Interviewer: The target is a bacterial deazaflavin-dependent oxidoreductase of the nitroreductase family: MSEQQDFNRSVIEEFRANGGRVGGPLAGAELVLVTHTGARTGRTLTTPLGHFRVGDEVVVVAANRGSARHPSWYHNLVANPSVTVEDGESTYAATAVVAQGAERARLWEAIAGSRPFFRDFQEKAGAREIPVVVLRRT

The starting antibody Fv is: VH: QVQLQESGPGLVKPSQTLSLTCSFSGFSLSRDYTSVGWIRQPSGKGLEWLAHIFYFGKTDYNPSLKSRLTISKDTSKNQVSLKITSVTAADTAVYFCAHMSYPTSGYAYWGQGTLVTVSS VL: DIQMTQSTSSLSASVGDRVTITCRASQSVGNYLNWYQQKPGKAVKLLIYYASSLQSGVPSRFSGSGSGTDYTLTISSLQQEDFATYFCQQSRSVPFTFGQGTKLEIK

Predicted complex (target, then binder):
Amino acid sequence: MSEQQDFNRSVIEEFRANGGRVGGPLAGAELVLVTHTGARTGRTLTTPLGHFRVGDEVVVVAANRGSARHPSWYHNLVANPSVTVEDGESTYAATAVVAQGAERARLWEAIAGSRPFFRDFQEKAGAREIPVVVLRRT
Amino acid sequence: QVQLQESGPGLVKPSQTLSLTCSFSGFSLSRDYTSVGWIRQPSGKGLEWLAHIFYFGKTDYNPSLKSRLTISKDTSKNQVSLKITSVTAADTAVYFCAHMSYPTSGYAYWGQGTLVTVSS
Amino acid sequence: DIQMTQSTSSLSASVGDRVTITCRASQSVGNYLNWYQQKPGKAVKLLIYYASSLQSGVPSRFSGSGSGTDYTLTISSLQQEDFATYFCQQSRSVPFTFGQGTKLEIK
């Protein structure tokens, strides 16, 4: 019995039934669904993620609640960057691009500037630099 | 056995900052899929939702008070705090903290409330 | 903001009566509608969440119904301990707004 798996399944069902809107414990969350390929298993997975819009770009942040470890979905995106994104009622193919250097710095400051709790996550994560991933429509 | 308890100053002078603390047990804001919210009730009136903080740190505020509110957490102490700046008599109320978690879509557990009076 | 309206501010009834309390949202809340009971000197108690789900430990005489913008709390046979104020609340989107309350008074 995985509380995380049950939670994710419930969020996905609600997202799809309500045009990308979720309420209750996640009300106010800005979510996308990302369908990706398991790096070890090759299985198709769908993960609800918080997202950010910076200019025309849709961005997800691999904060993992400040854990010292990357979330599994990040490793999957690195291994296979071809994903499907559900955003509101829209569904599209995208390429996951891990932002680097000045581009990462720009995106991080835009996101953490508006959401200061991401700076707390970076502090908790210690030596792990939290990845910033752009989902580019293909 | 989820429990929450509010603590606050009782009396605050106008223009000062009101600081409230919610101490809780029976859940974790670092490991559980949960949020803690603040709700207030002026004497003889209805309930007004103020703010919440999610387990992952995101905060949302009632827009009518947004510039005056700050919610924060200390997960190591199992505490959530609320500050309200520049208080007036209109901020006199009983203040509750409450807990919402998957799979429940409502505030299943509430503290008993703490009265704050704003008076000269 | 989603406004929640309880059109009746107080209601008188006798022990044993069937009581209904209504709540209207200014827009659809997708069943993210909760009912609470408040008694003087007591903690606020969740009765119903997600429009019709009964909270653990709440007597089965309480039930919720409705969808979209219109919701109802029903007490099938009023008991002495049900004298209280009842609030609806939406948890679809922030701010999580409450109705103004309906005070249930015993005749």
């Amino acid at each position: 019995m995985s509380e995380q798996q049950d939670f994710n399944r419930s969020v996905i069902e609600e997202f799809r039934a309500n045009g990308g809107r979720v309420g209750g414990p996640l009300a106010g969350a800005e979510l996308v669904l990302v369908t990706h390929t398991g790096a070890r298993t090759g299985r198709t997975l769908t993960t609800p993620l918080g997202h950010f819009r910076v200019g025309d770009e849709v961005v997800v942040v691999a904060a993992n609640r400040g854990s010292a470890r990357h979330p599994s979905w990040y490793h999957n995106l690195v291994a296979n960057p071809s994903v499907t994104v559900e955003d509101g009622e829209s569904t599209y193919a995208a390429t996951a691009v891990v932002a680097q250097g000045a581009e990462r710095a720009r995106l991080w400051e835009a996101i953490a500037g508006s959401r200061p709790f991401f700076r707390d996550f970076q502090e908790k994560a210690g030596a792990r630099e939290i990845p910033v991933v752009v989902l580019r429509r293909t | 056995q989820v429990q929450l308890q509010e603590s606050g100053p009782g009396l605050v002078k106008p223009s000062q900052t009101l600081s409230l603390t919610c101490s809780f047990s029976g859940f974790s804001l670092s490991r559980d899929y949960t949020s803690v919210g603040w709700i207030r009730q002026p004497s003889g009136k209805g309930l007004e939702w103020l703010a919440h903080i999610f387990y992952f740190g995101k905060t949302d505020y009632n827009p009518s008070l947004k510039s005056r509110l700050t919610i924060s957490k200390d997960t190591s102490k199992n505490q959530v705090s609320l500050k309200i700046t520049s208080v007036t008599a209109a901020d006199t109320a009983v203040y509750f903290c409450a807990h919402m978690s998957y799979p429940t879509s409502g505030y299943a557990y509430w503290g008993q409330g703490t009265l704050v009076t704003v008076s000269s | 903001d989603i406004q929640m309206t309880q059109s009746t501010s107080s209601l008188s009834a006798s022990v044993g009566d069937r009581v209904t309390i209504t709540c209207r949202a200014s827009q659809s809340v997708g069943n993210y509608l909760n009912w609470y009971q408040q008694k003087p000197g007591k903690a606020v108690k969740l009765l119903i969440y997600y429009a019709s789900s009964l909270q653990s430990g709440v007597p089965s005489r309480f039930s919720g119904s409705g969808s979209g913008t219109d919701y109802t709390l029903t007490i099938s046979s009023l008991q002495q301990e049900d004298f209280a104020t009842y609030f609806c609340q939406q948890s679809r989107s922030v701010p999580f707004t409450f109705g103004q309350g309906t005070k249930l008074e015993i005749k």

Where do they meet?

Designer: The structures and outcomes here come from a structural model, so they are plausible predictions that remain unverified. Antibody residues carry H: or L: for heavy or light chain, target residues have no prefix, and numbering is sequential along each chain. The antibody covers a loop from Gly23 to Gly28 and a helix bearing Gln4, Phe7 and Glu14, and reaches Arg65 and Arg115. Each variant is compared with its parent, the best design so far.

Interviewer: H:Lys58 hydrogen-bonds to the Gly28 backbone and touches Arg115, while L:Tyr32 hydrogen-bonds to Glu14 and lies against Gly23 and Gly24. Is H:Lys58→Glu with L:Tyr32→Lys a predicted improvement?

Designer: No, a large step backward. The model cannot place the antibody reliably, and neither swap can be blamed alone.

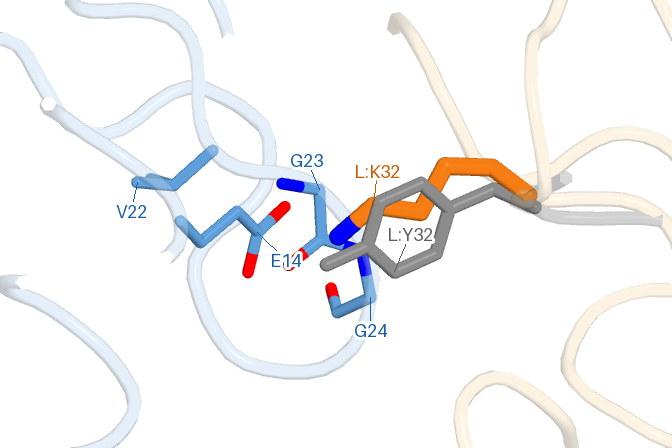
L:Tyr32→Lys is overlaid on the parent's pose near Glu14, Gly23 and Gly24, with the old side chain gray, the new orange and the target blue. Only one of the repeated predictions is pictured each time, with dashes for its possible hydrogen bonds; the discussion ignores those that don't recur across predictions.

Interviewer: Does L:Tyr32→Arg alone, replacing that same ring, outperform the parent?

Designer: No, it is predicted to underperform badly, with no dependable pose to explain why.

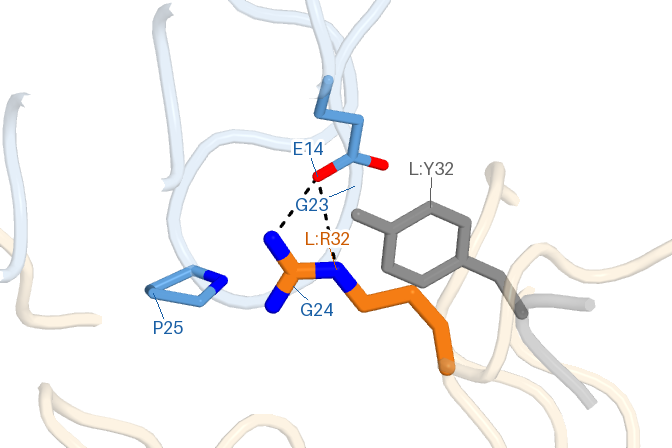
L:Tyr32→Arg is shown with Glu14 and Gly23 to Pro25.

Interviewer: H:Tyr33, in CDR-H1, hydrogen-bonds to Gln4 and rests against Phe7. Does H:Tyr33→Val improve binding?

Designer: No, predicted binding is worse. The pose is uncertain, but valine may be too short to reach the helix.

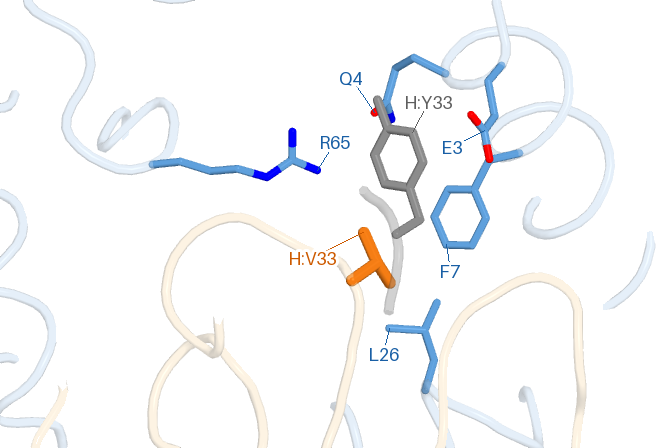
H:Tyr33→Val is shown with Glu3, Gln4 and Phe7.

Interviewer: H:Asp60, in CDR-H2, grazes Ala27 and Gly28. Is H:Asp60→Asn expected to be an improvement?

Designer: Yes, a large one, and this becomes the parent. Asparagine hydrogen-bonds to the Gly28 backbone as H:Lys58 lets go, and framework residues H:Lys73 and H:Thr75 reach Phe117. A neutral amide, able to donate a hydrogen bond, probably suits the loop's carbonyls better than a negative charge.

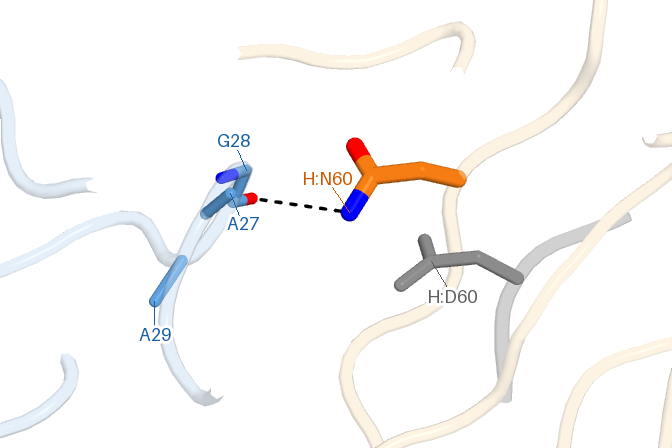
H:Asp60→Asn is shown with Ala27, Gly28 and Ala29.

Interviewer: H:Tyr33→Leu with L:Tyr32→Asn replaces the rings that start out against Phe7 and Glu14. Does this variant outperform the parent?

Designer: No, it underperforms heavily in the model. No reliable pose emerges, perhaps because both helix contacts weaken together.

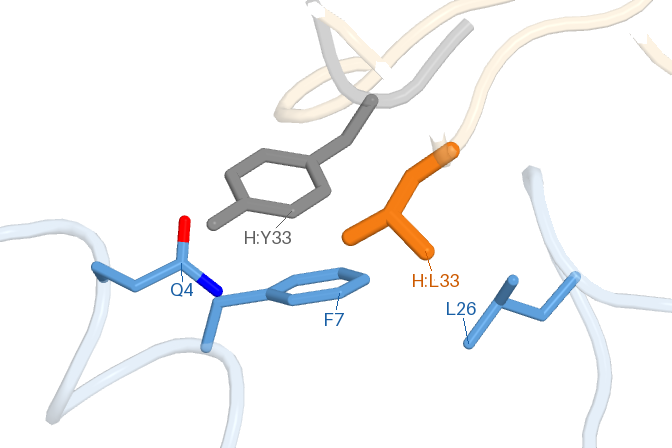
H:Tyr33→Leu is shown with Gln4, Phe7 and Leu26.

Interviewer: H:Arg31 in CDR-H1 brushes Arg65, and H:Ser105 in CDR-H3 skims Gly24 and Pro25. Does H:Arg31→Trp with H:Ser105→Ile improve binding?

Designer: No, computed binding is far worse. Without a trustworthy pose, crowding is only a guess.

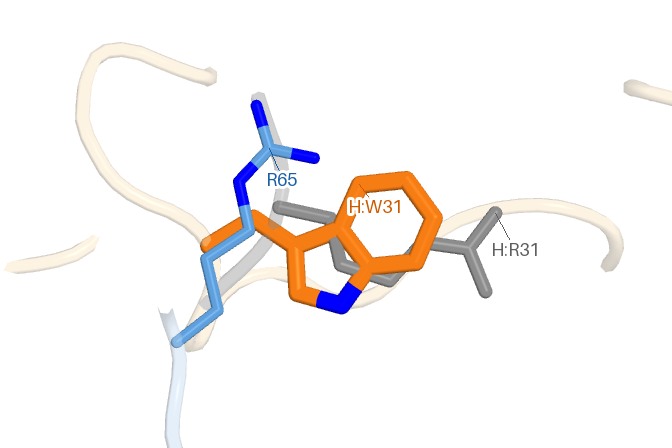
H:Arg31→Trp is shown with Arg65.

Interviewer: In CDR-H2, H:His52 just reaches Ala27, and H:Gly57 grazes Arg115 and Phe117. Is H:His52→Tyr with H:Gly57→Val a predicted improvement?

Designer: No, a big step backward. Tyrosine hydrogen-bonds to the Ala27 backbone, but the antibody shifts, leaving valine near Pro25 and Ala29 and pulling H:Phe54 off Gly28 and Ala29. The added bulk may not fit the parent's arrangement.

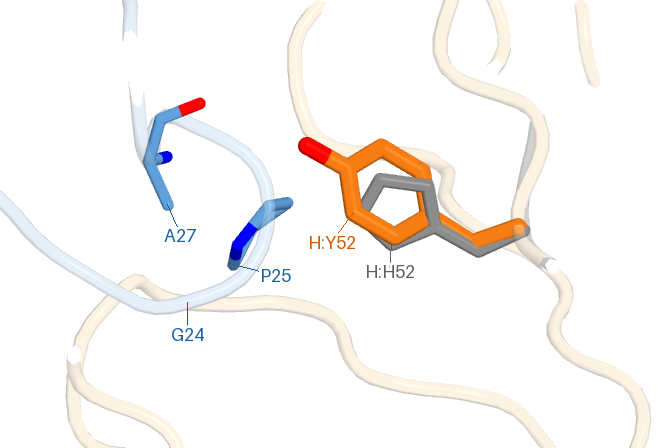
H:His52→Tyr is shown near Gly24, Pro25 and Ala27, with the parent overlaid on the new pose.

Interviewer: L:Tyr32 still meets Glu14, Gly23 and Gly24. Does L:Tyr32→Arg outperform the current parent?

Designer: Yes, it is predicted to, and it is carried forward. Arginine forms a salt bridge with Glu14 and still covers both glycines. H:Phe56 reaches Phe118, although H:Asn60 releases Gly28. Only H:Asn60 distinguishes this from the earlier arginine variant, so the charge pair probably pays off only once the heavy chain is well seated.

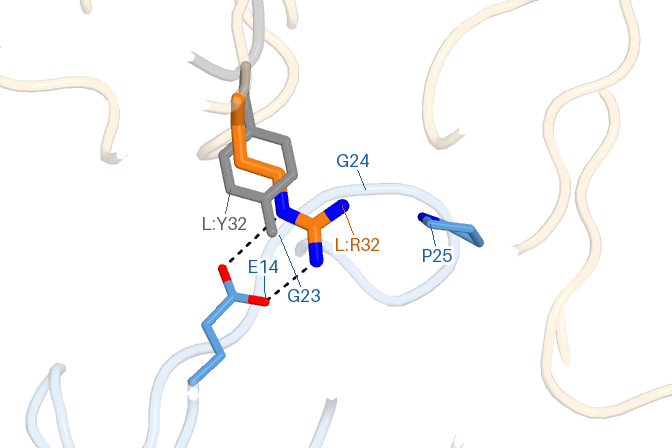
L:Tyr32→Arg is shown with Glu14 and Gly23 to Pro25.

Interviewer: H:Arg31 now sits close to another positive charge, Arg65. Does H:Arg31→Ser improve binding?

Designer: No, modelled binding gets worse. Serine hardly contacts Arg65, while H:Tyr55 leaves Leu26 and Gly50, and H:Phe56 leaves Phe121. That lost packing may outweigh any relief from repulsion.

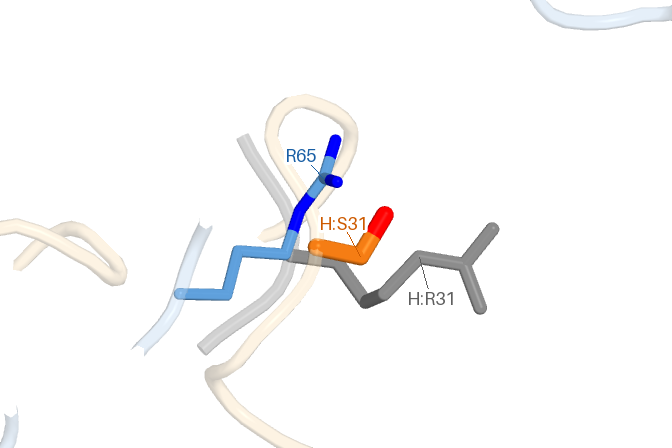
H:Arg31→Ser is shown with Arg65.

Interviewer: H:Tyr33 leans on Phe7, and H:Ser101 in CDR-H3 brushes Pro25. Is H:Tyr33→Gly with H:Ser101→Tyr expected to be an improvement?

Designer: No, a large step backward. The new tyrosine hydrogen-bonds to Glu3, but glycine scarcely reaches Phe7, and the pose shifts. Losing the ring against Phe7 plausibly contributes.

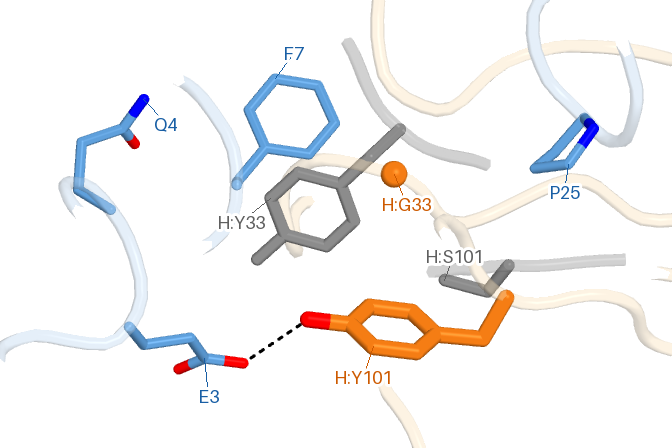
H:Tyr33→Gly and H:Ser101→Tyr are shown with Glu3, Gln4, Phe7 and Pro25.

Interviewer: H:Ser30 in CDR-H1 lightly touches Arg65, Phe117 and Phe121, while H:Phe54 in CDR-H2 sits against Leu26 and Ala29. Does H:Ser30→Tyr with H:Phe54→Leu outperform the parent?

Designer: Yes, it outperforms in the prediction, and both swaps are kept. Tyrosine lies against Phe117, Phe121 and Lys124, leucine retains Leu26 and Ala29, and H:His52 gains a hydrogen bond to the Ala27 backbone. Covering the aromatic patch is a plausible reason, though neither swap is tested alone.

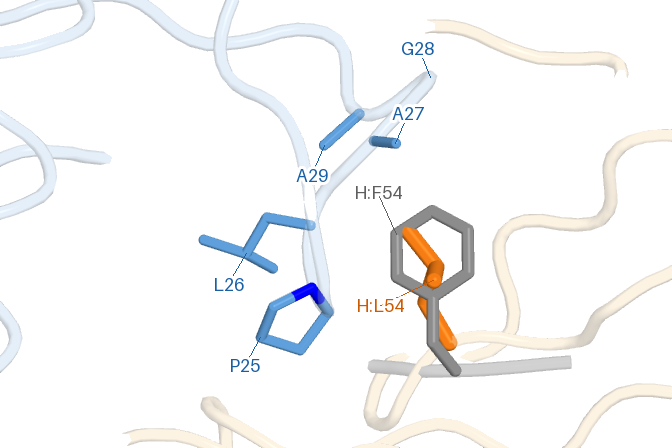
H:Phe54→Leu is shown with the loop from Pro25 to Ala29.

Interviewer: H:Tyr102, in CDR-H3, contacts Asp6 and Phe7. Does H:Tyr102→Phe improve binding?

Designer: No, it is predicted to be roughly neutral, so the parent stays. Phenylalanine keeps both contacts and adds Ser10, suggesting the hydroxyl is dispensable.

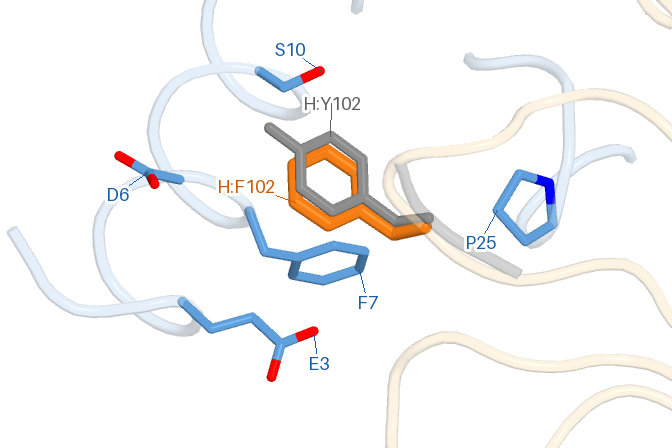
H:Tyr102→Phe is shown with Asp6, Phe7 and Ser10.

Interviewer: L:Arg32 pairs with Glu14, and L:Ser91 in CDR-L3 shares a backbone hydrogen bond with Gly24. Is L:Arg32→Leu with L:Ser91→Asn a predicted improvement?

Designer: No, a step backward. The backbone bond survives, but leucine touches only Gly23. The missing salt bridge is a likely cost, though asparagine could contribute.

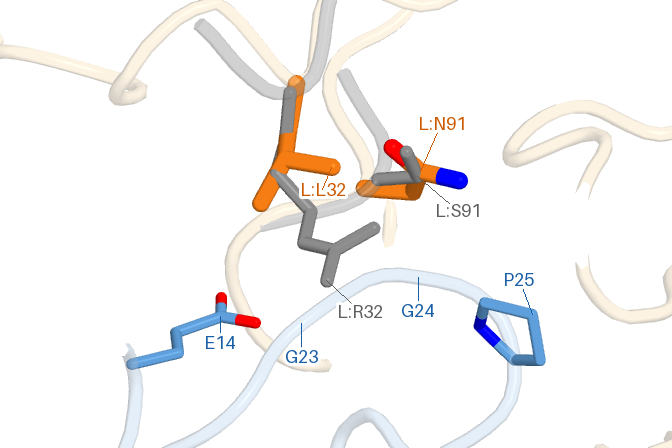
L:Arg32→Leu and L:Ser91→Asn are shown with Glu14, Gly23 and Gly24.

Interviewer: H:Leu29 in CDR-H1 grazes Phe117, and L:Phe96 in CDR-L3 rests on Ala27. Does H:Leu29→Pro with L:Phe96→Tyr outperform the parent?

Designer: No, it is computed to underperform badly. Tyrosine keeps Ala27 and hydrogen-bonds to the Gly24 backbone, but proline makes no consistent contact, and H:Asp32 loses its bond to Gln4. Proline may distort CDR-H1.

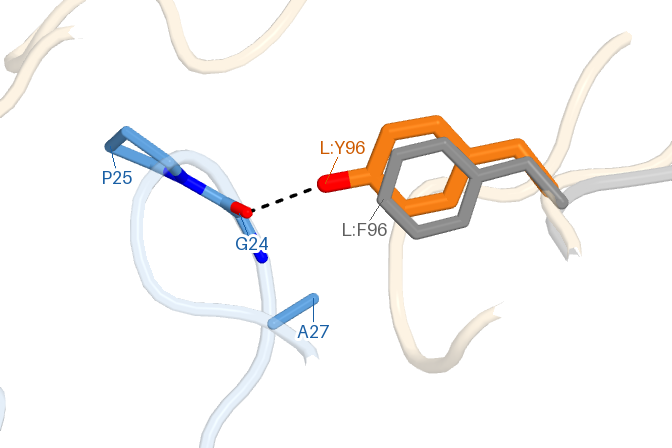
L:Phe96→Tyr is shown with Gly24, Pro25 and Ala27.

Interviewer: Does L:Phe96→Met, at that same Ala27 contact, improve binding?

Designer: No, the prediction is roughly neutral, and phenylalanine stays. Methionine only skims Gly24 and Ala27, so close packing here seems to matter little.

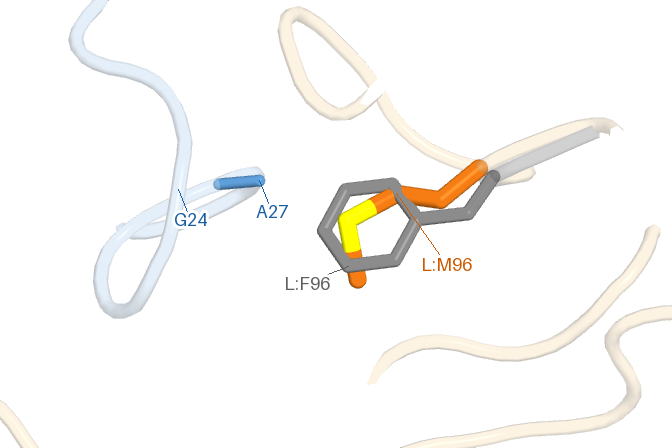
L:Phe96→Met is shown with Gly24 and Ala27.

Interviewer: H:Ser35, in CDR-H1, just reaches Pro25. Is H:Ser35→Thr expected to be an improvement?

Designer: No, roughly equal, and it is not kept. Threonine fits against Pro25, but one extra methyl group apparently adds little.

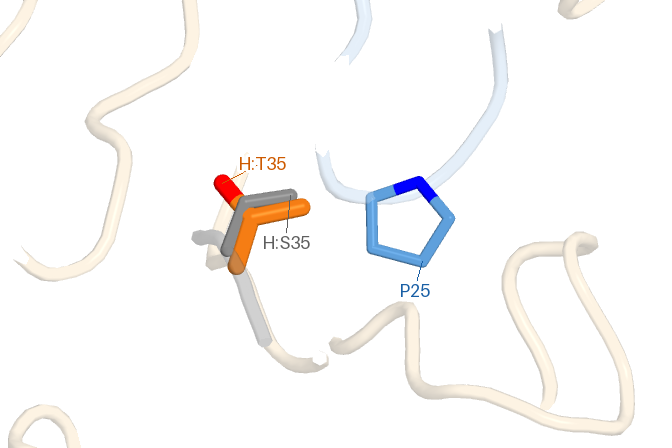
H:Ser35→Thr is shown with Pro25.

Interviewer: Which design comes out best?

Designer: The one carrying H:Ser30→Tyr, H:Phe54→Leu, H:Asp60→Asn and L:Tyr32→Arg. It has a confidently modelled interface and is predicted to bind far better than the start: VH: QVQLQESGPGLVKPSQTLSLTCSFSGFSLYRDYTSVGWIRQPSGKGLEWLAHILYFGKTNYNPSLKSRLTISKDTSKNQVSLKITSVTAADTAVYFCAHMSYPTSGYAYWGQGTLVTVSS VL: DIQMTQSTSSLSASVGDRVTITCRASQSVGNRLNWYQQKPGKAVKLLIYYASSLQSGVPSRFSGSGSGTDYTLTISSLQQEDFATYFCQQSRSVPFTFGQGTKLEIK

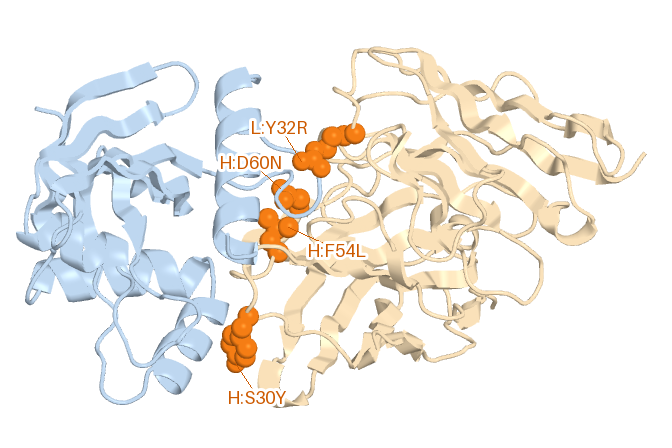
The final complex shows the target in pale blue and the antibody in pale orange, with changed side chains as orange spheres.

Interviewer: What does this target want from a binder?

Designer: Along the Gly23 to Ala29 loop, the predictions favor hydrogen bonds to the backbone, especially from a neutral amide at H:60, with a hydrophobic side chain at H:54. With that amide present, they favor arginine at L:32 facing Glu14. Around Phe7 they favor tyrosine at H:33 and accept tyrosine or phenylalanine at H:102. Tyrosine at H:30 against Phe117 and Phe121 is favored, at least alongside H:Leu54.

They argue against shrinking H:Tyr33 or replacing H:Arg31, despite its positive neighbor. Glutamate at H:58, proline at H:29 and extra bulk at H:52 and H:57 are suspect, though seen only in paired swaps. Throughout, they favor keeping the existing fit over gaining a hydrogen bond at its expense.